# Substitutions in a minibinder against a bacterial DNA repair methyltransferase

The target is a bacterial methylated-DNA--protein-cysteine methyltransferase, which repairs DNA by moving an alkyl group from guanine onto one of its own cysteines.

Target sequence: MIAMATDEAICVLDFLDQTTWYRDQAEVLLRLEAKDMEQENALLLELEKQLKEYFAKERKEFTLPITLVGTPFQEEVWKVLQTIPYGETRTYKEQAIAVGNPKGVRAVANANSKNRLSIIVPCHRVIGSNGTLIGYAGGLSRKEFLLNLEKSNS

The site spans the β-strands near the target's N-terminus and the surrounding helices and loops. The binder has 69 residues.

Starting binder: MKLSREERFKRAQEKAREILRAVGASEEEIEEFLREMEENPEEGPWPPDLKENVVLSVLSFPEEELFKQ

Computed backbone of the complex, before any changes:
């Protein structure tokens, strides 16, 4: 996986082989007028530790400062994702209602697809109304893996 | 001299193209990104006017290291 952080917060966490990685890097660099540097910081080291604990089923919640970097609508959608508890799921329609845009299922799904913080912002917890996975930036096999991991530890 | 919103947007598109090429995006992927920017110009700012030199630290770690138990 690859992650990016300011000195104050984590803003990108992506799977290395997902096509959205280059988009997330470009969006964050443009919106923050930033340059990247290949260097450690304490937040990224703590993130690696907490991810190891999550995959070991020792952690259900992350205690890391994050920054949502997107449009106002995207950030609202991503904030609602953070309210879905570990081991639970919501439908895209339930998510659209929670955002306050009950007819905007497609717009919500599009915002989910642009989530820059895999796992921490749990877009993997949103599924189709018939239980189908629909989509995931890291691929449906990873989405299924994450859902099964969380269900087995609930 | 302050740049107009349209001039800032054009500069953001040029910068996006440079970044996307540097990270190895295909020309088709670049055009798709730029099209999304054009379709949503009000979702800016592109770029923000507030900071010039924010540094983003980057770390990569292998997925298999996450599953070691």
């Amino acid at each position: 996986m690859i992650a990016m952080a300011t000195d104050e917060a984590i803003c990108v966490l992506d799977f290395l082989d997902q096509t959205t990685w280059y988009r997330d890097q470009a969006e964050v660099l443009l919106r923050l007028e930033a340059k990247d540097m290949e260097q450690e910081n304490a937040l990224l080291l703590e993130l690696e530790k907490q991810l190891k604990e999550y995959f070991a089923k020792e952690r259900k919640e992350f205690t890391l400062p994050i920054t949502l970097v997107g449009t106002p609508f995207q950030e609202e959608v991503w904030k609602v994702l953070q309210t879905i508890p570990y081991g639970e799921t919501r439908t895209y329609k339930e998510q659209a209602i929670a955002v306050g845009n009950p007819k905007g299922v497609r717009a919500v799904a599009n915002a989910n697809s642009k989530n820059r913080l895999s796992i921490i912002v749990p877009c993997h917890r949103v599924i189709g109304s018939n239980g189908t996975l629909i989509g995931y930036a890291g691929g449906l096999s990873r989405k299924e893996f994450l859902l099964n991991l969380e269900k087995s530890n609930s | 001299m302050k740049l107009s919103r349209e001039e800032r947007f054009k500069r953001a598109q040029e910068k996006a193209r440079e970044i996307l090429r540097a990270v190895g995006a295909s020309e088709e992927e670049i055009e798709e990104f730029l099209r999304e920017m054009e379709e949503n110009p009000e979702e800016g700012p592109w770029p923000p006017d507030l900071k010039e030199n924010v540094v983003l630290s980057v770390l990569s770690f292998p997925e298999e290291e996450l599953f070691k138990q």

All structures and outcomes here are model predictions, not experimental results. Each step modifies the reference, the best design so far.

## Step 1: V55->I

V55->I enlarges a side chain on the binder's strand. The starting design has no reliable pose, so V55 has no assignable contacts. Once the substitution is made, the predicted interaction stays about the same. The pose remains uncertain, and the reference is unchanged.

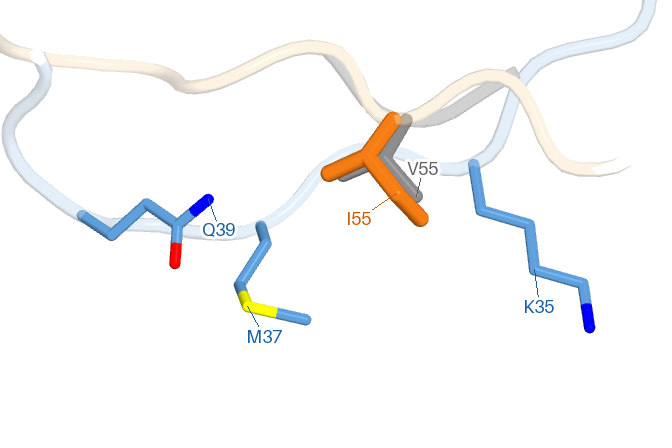
V55->I, with the old side chain in gray, the new one in orange, and target K35, M37 and Q39 in blue. Throughout, dashed lines are the polar contacts of just the one model drawn; the text goes by what most predictions agree on, which may be fewer bonds.

## Step 2: E36->F, P62->F, F67->D

Binder E36 lies in the second helix, and P62 and F67 in the tail, all without assignable contacts. Predicted affinity declines from the reference. The variant also lacks a dependable pose, so contacts cannot explain the decline.

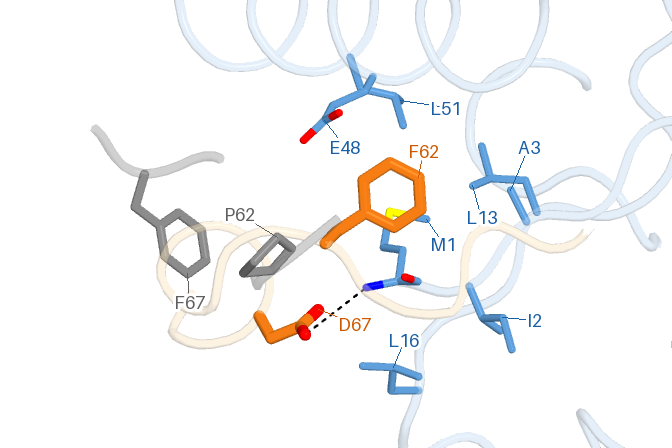
F67->D and P62->F near target M1, L16 and L51, with the old binder laid onto the new pose.

## Step 3: A22->R

A22->R puts a long, positive side chain on the binder's first helix, where alanine has no known partner. Relative to the reference, it makes the predicted interaction much stronger. A defined pose emerges, with R22 forming a salt bridge to target D36. That charge pair probably helps fix the helix in place. This design becomes the reference.

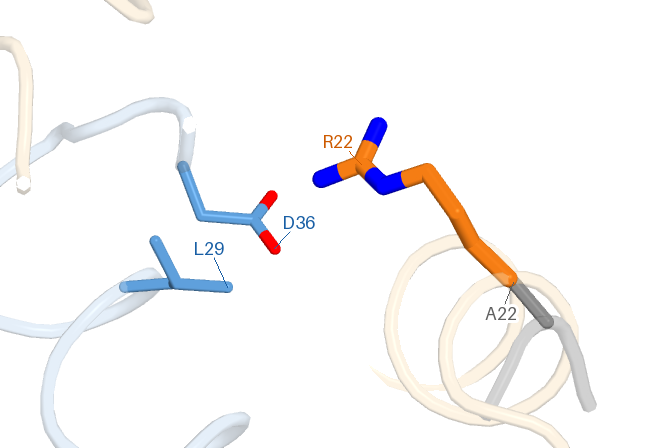
A22->R beside target L29 and D36.

## Step 4: D49->T, V54->P, V55->I

Binder loop residue D49 grazes target E33. On the strand, V54 makes backbone hydrogen bonds with target E33 and K35 and touches A34, while V55 rests on target K35. Once these substitutions are made, the predicted interaction is severely undermined. No reliable pose remains. Proline lacks a backbone NH and plausibly interrupts strand pairing, although it is not tested alone.

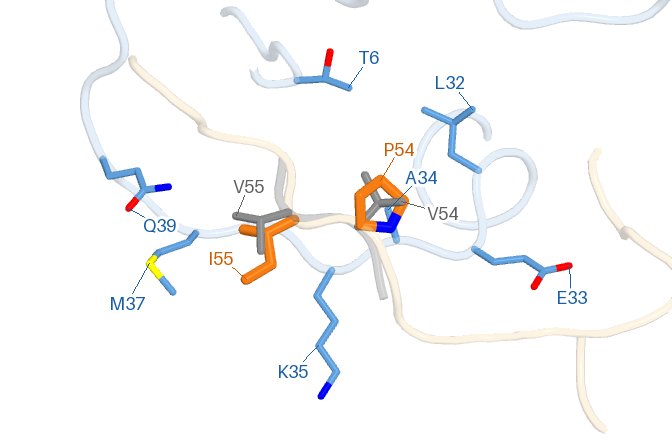
V54->P and V55->I near target E33, A34 and K35.

## Step 5: D49->T, L56->A, S57->K

Binder D49 lightly touches target E33. L56 nestles among target M4, A5, T6, C11, V28, L32 and A34, with backbone bonds to K35 and M37. Binder S57 pairs with target A5 and contacts Q39 and N41. Predicted affinity falls far below the reference. The pose becomes uncertain, possibly through lost leucine packing, but this step cannot separate the substitutions.

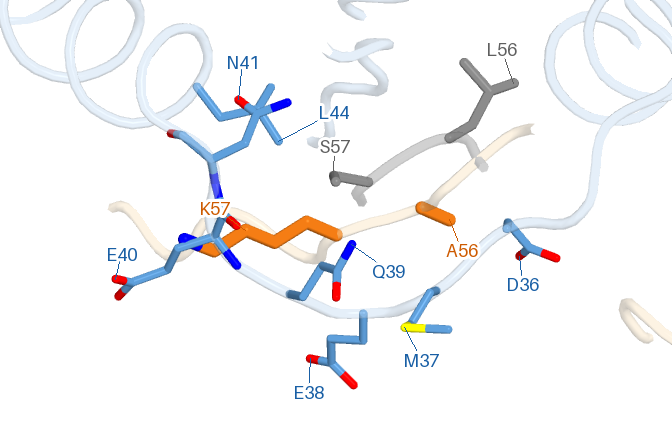
L56->A and S57->K near target M37, Q39 and N41, with the variant laid onto the earlier design's pose.

## Step 6: L56->A

L56->A alone shortens the binder leucine that fills the hydrophobic pocket around target M4, C11 and L32. Relative to the reference, it makes the predicted interaction much weaker. The binder can no longer be placed reliably. Alanine can still form backbone hydrogen bonds, so the leucine side chain itself appears to anchor the strand.

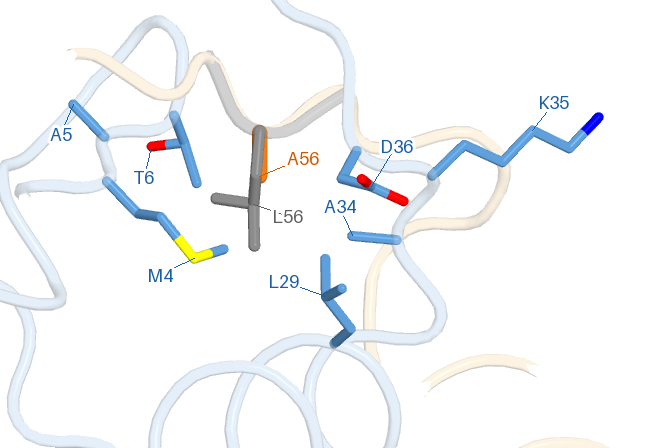
L56->A among target M4, A5, T6 and A34.

## Step 7: I19->L, R22->E, F61->Y

On the binder's first helix, I19 lies against target A26, L29 and L30, and R22 pairs with target D36. Strand residue F61 bonds to the backbone of target M1 and touches A3, L44, L47, E48 and L51. Once all three are replaced, the modelled interaction is greatly weakened. No clear pose survives. Glutamate probably repels target D36, though the other changes may contribute.

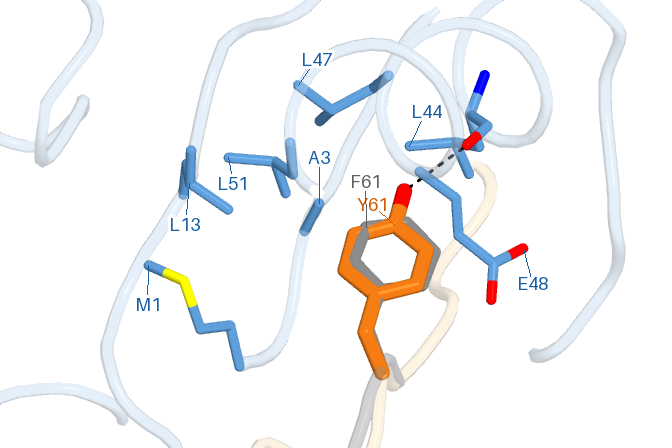
F61->Y near target A3, L44, E48 and L51.

## Step 8: E29->W, L56->F, S60->Y

Binder E29, in the second helix, rests on target Y22. L56 fills its pocket, and S60 skims target M1, I2 and L16. Predicted affinity drops steeply from the reference. The pose is unresolved. Each replacement adds an aromatic ring, and phenylalanine may overfill the pocket, but no single cause is isolated.

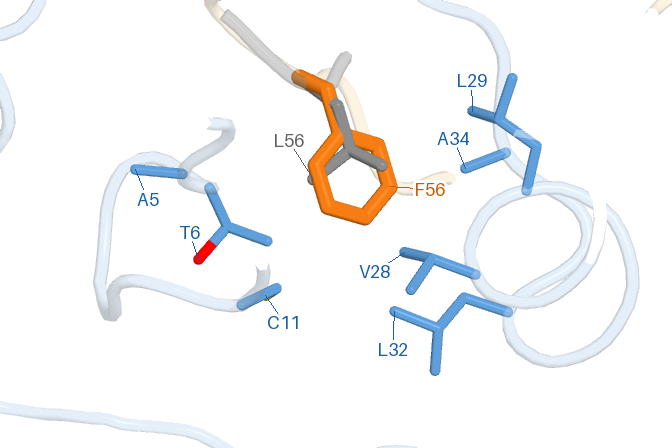
L56->F among target C11, V28, L32 and A34.

## Step 9: P47->V, E52->A, E63->W

All three sit in binder loops. P47 touches target R31 and E33, and E52 touches target A34 and K35. E63 forms a salt bridge with target R142 but lies near the like-charged D17. Relative to the reference, these substitutions make the predicted interaction weaker. V47 has no lasting contact and A52 only grazes the target, while W63 lies against target M1, F15, F55 and R142. Looser packing before the strand may outweigh what the tryptophan adds.

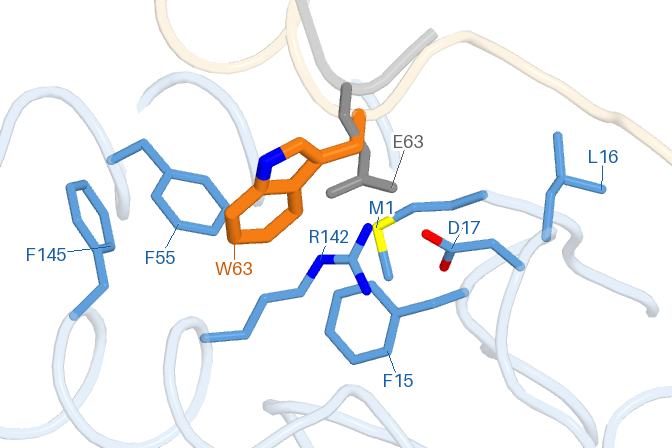
E63->W near target M1, F15, F55 and R142.

## Step 10: S60->A

S60->A removes a hydroxyl from the binder's strand, where serine brushes target M1, I2 and L16. Once it is made, the predicted interaction is undermined. A60 still brushes M1 and I2, but binder V54 loses its backbone bond to target E33, and V58 leaves target D36. The strand may shift subtly, since local contacts explain little.

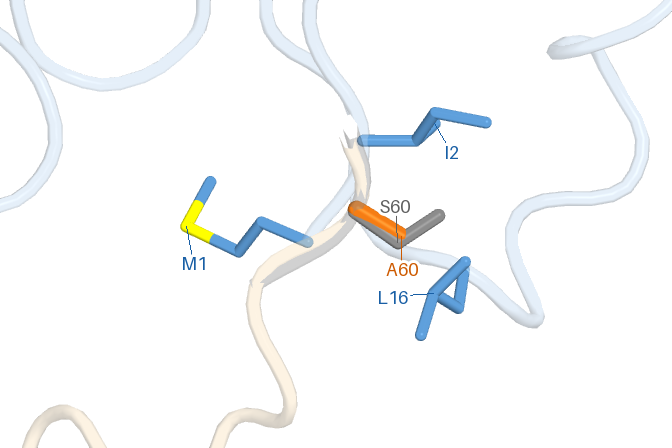
S60->A beside target M1, I2 and L16.

## Step 11: K51->S, E52->K, V55->I

Binder K51 makes a backbone hydrogen bond to target E33, E52 lies on target A34 and K35, and V55 also meets K35. Predicted affinity declines from the reference. All three new residues make only glancing contact, and binder L50 also loses its bond to target E33. The loop entering the strand probably sits less snugly.

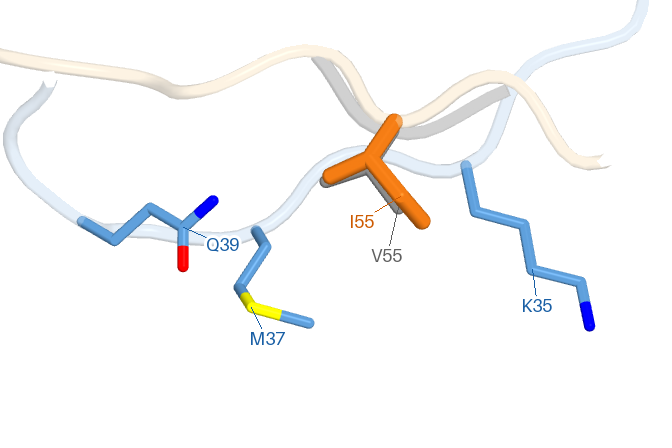
V55->I near target K35, M37 and Q39.

## Step 12: A12->I, M37->F, L59->T

Binder A12 and M37, one on each helix, just reach target L30. Binder L59 pairs with the backbone of target A3 and touches E40 and L44. Relative to the reference, these substitutions make the predicted interaction far weaker. No trustworthy pose remains to explain why, though added bulk may crowd the helices near target L30.

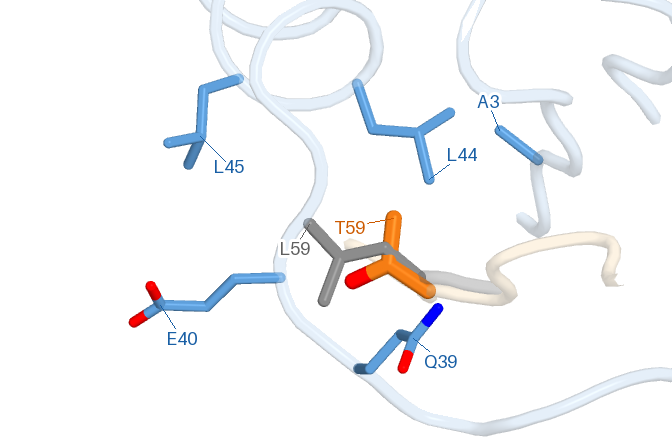
L59->T near target A3, E40 and L44.

## Step 13: V23->A

V23->A trims a residue of the binder's first helix that rests on target Y22 and Q25. Once it is made, the predicted interaction is weakened. A23 keeps Y22 but loses Q25, and binder E52 and V54 lose contacts farther away. Alanine seems too small to cover this patch of the target helix.

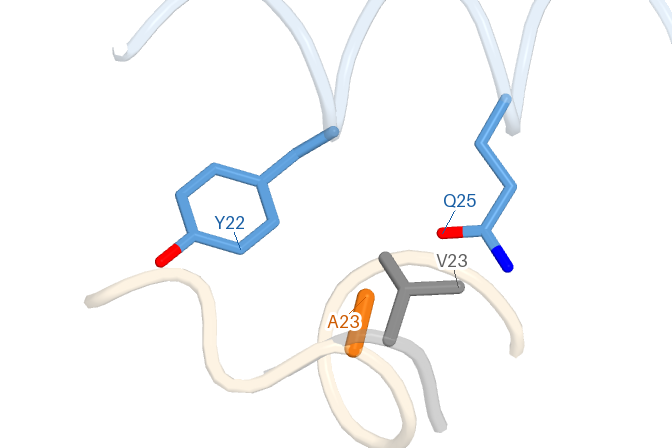
V23->A beside target Y22 and Q25.

## Step 14: A25->R, L56->F, E65->V

Binder A25, between the helices, touches target Y22. L56 occupies the pocket, and tail residue E65 grazes target K52. Predicted affinity declines sharply from the reference. The pose is again uncertain. Sharing L56->F with step 8 suggests a pocket too tight for the ring, though both variants carry other changes.

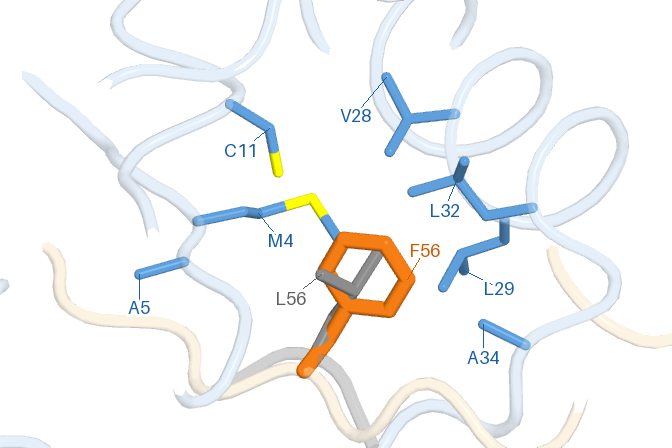
L56->F among target M4, C11, V28 and L32.

## Step 15: E43->N, S57->K, L59->S

Binder loop residue E43 contacts target R31 and T71 but lies near the acidic E27. S57 pairs with target A5 and contacts Q39 and N41, while L59 pairs with target A3 and touches E40 and L44. Relative to the reference, these substitutions make the predicted interaction stronger.

N43 keeps both contacts without the negative charge, K57 adds a salt bridge to target D7, and S59 gives up only target E40. Their backbone bonds all persist. Better charge matching is the likely reason, though no substitution is isolated. All three join R22 in the new reference.

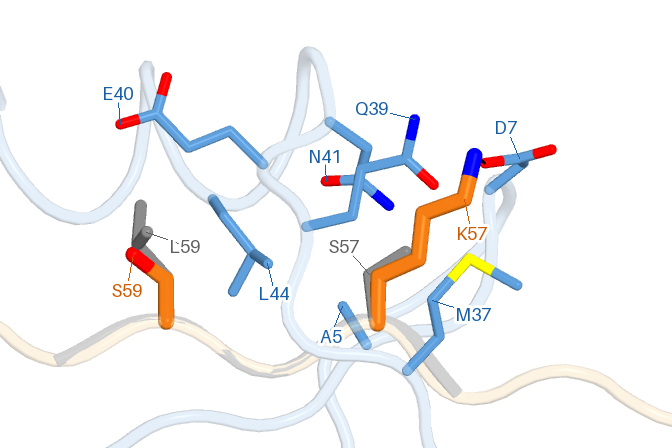
S57->K and L59->S near target A5, D7, Q39 and L44.

## Step 16: E36->Q, F61->Y, F67->H

Binder E36 forms a salt bridge with target R23. F61 sits against target A3, L47, E48 and L51, and F67 against target F55 and F145. Once all three are replaced, the predicted interaction is severely undermined. Q36 has no stable partner. Y61 and H67 keep their packing, and Y61 adds a hydrogen bond to the backbone of target L44. The lost salt bridge and more polar rings on hydrophobic surfaces may both be costly.

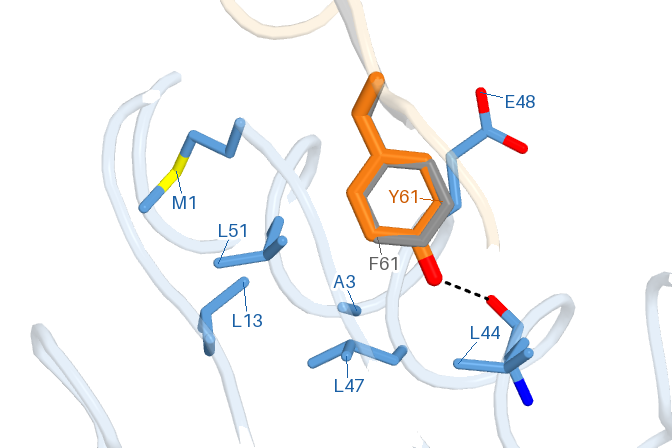
F61->Y near target L44, L47, E48 and L51.

## Step 17: I19->A, E32->N, D49->K

Binder I19 covers target A26, L29 and L30. E32, on the second helix, hydrogen-bonds to target Y22, and D49 skims target E33. Predicted affinity falls far below the reference. The variant has no settled pose. Lost helix packing at position 19 is a plausible cause, but cannot be separated from the other changes.

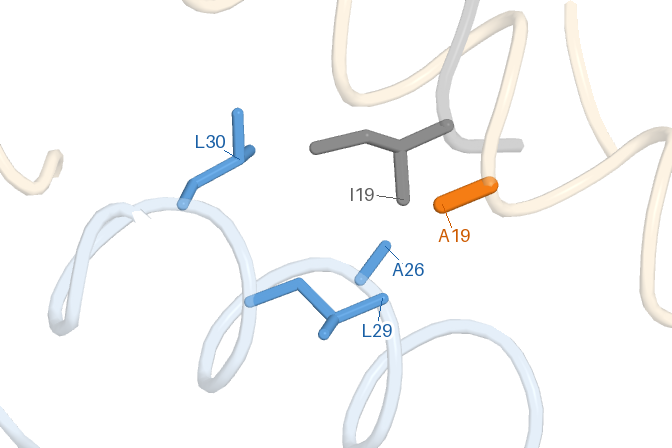
I19->A facing target A26, L29 and L30.

## Step 18: V23->I, P48->V, E63->A

Binder V23 touches target W21, Y22 and Q25, and loop residue P48 has no consistent contact. E63 pairs with target R142 close to the acidic D17. Relative to the reference, these substitutions make the predicted interaction stronger.

I23 keeps the same partners, V48 remains unengaged, and A63 touches target M1. Binder F67 gains target F15, R142 and L146, while F61 and L66 shed some packing. Fuller coverage by isoleucine, relief from D17 and a resettled tail could each help. All three substitutions carry forward.

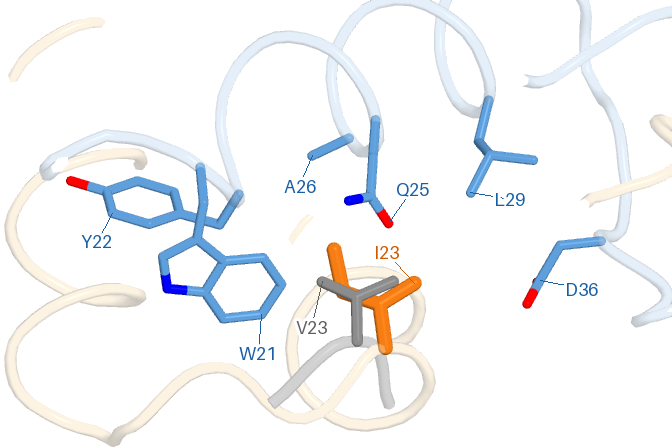
V23->I beside target W21, Y22 and Q25.

## Step 19: D49->T, L56->A, S60->G

Binder D49 lies near the like-charged target E33, L56 fills the pocket, and S60 brushes target M1, I2 and L16. Once these substitutions are made, the predicted interaction is greatly weakened. T49 hydrogen-bonds to E33, but A56 takes over the former partners of binder K57 (target A5, Q39 and N41), and G60 pairs with target M1. The strand appears to slip by one residue, probably for want of its leucine anchor.

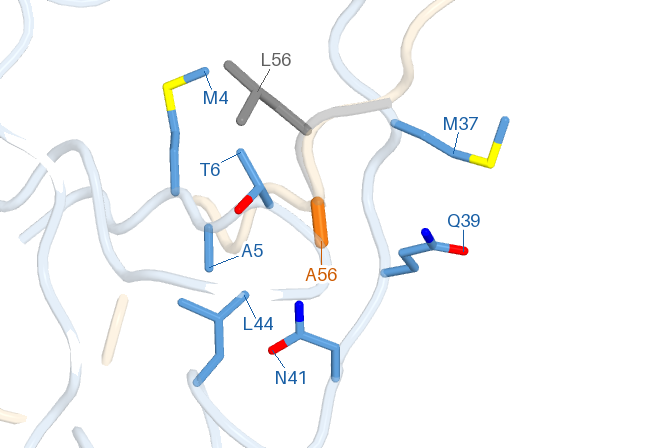
L56->A near target A5, Q39 and N41.

## The best design

The step 18 design is the best overall, with predicted binding far stronger than the start's. It carries A22->R, V23->I, E43->N, P48->V, S57->K, L59->S and E63->A.

Final binder: MKLSREERFKRAQEKAREILRRIGASEEEIEEFLREMEENPENGPWPVDLKENVVLKVSSFPAEELFKQ

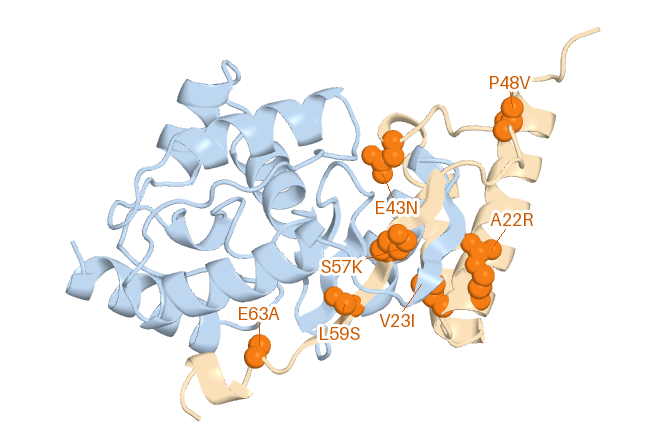
The final complex, with the target in pale blue, the binder in pale orange, and side chains that differ from the start as orange spheres.

## What this target wants from a binder

The predictions favor a binder strand, spanning positions 54 to 61, whose backbone pairs with target M1, A3 and A5 and with K35, M37 and Q39. Its anchor is leucine at 56. Serine is preferred to alanine at 60, and phenylalanines at 61 and 67 cover hydrophobic surfaces around target L51 and F55.

Against the target helix from W21 to L30, the predictions favor branched hydrophobic residues at binder positions 19 and 23. Arginine at 22, facing target D36, gives the clearest single gain. Lysine at 57 opposite target D7, glutamate at 36 opposite target R23, and neutral residues at 43 and 63 also suit the local charges, though that evidence comes from combined substitutions.

The predictions argue against shrinking binder L56 or residue 23 to alanine. Less directly, they disfavor phenylalanine at 56, proline at 54, an acid at 22, alanine at 19, more polar rings at 61 and 67, and changes that loosen the loop from 47 to 52.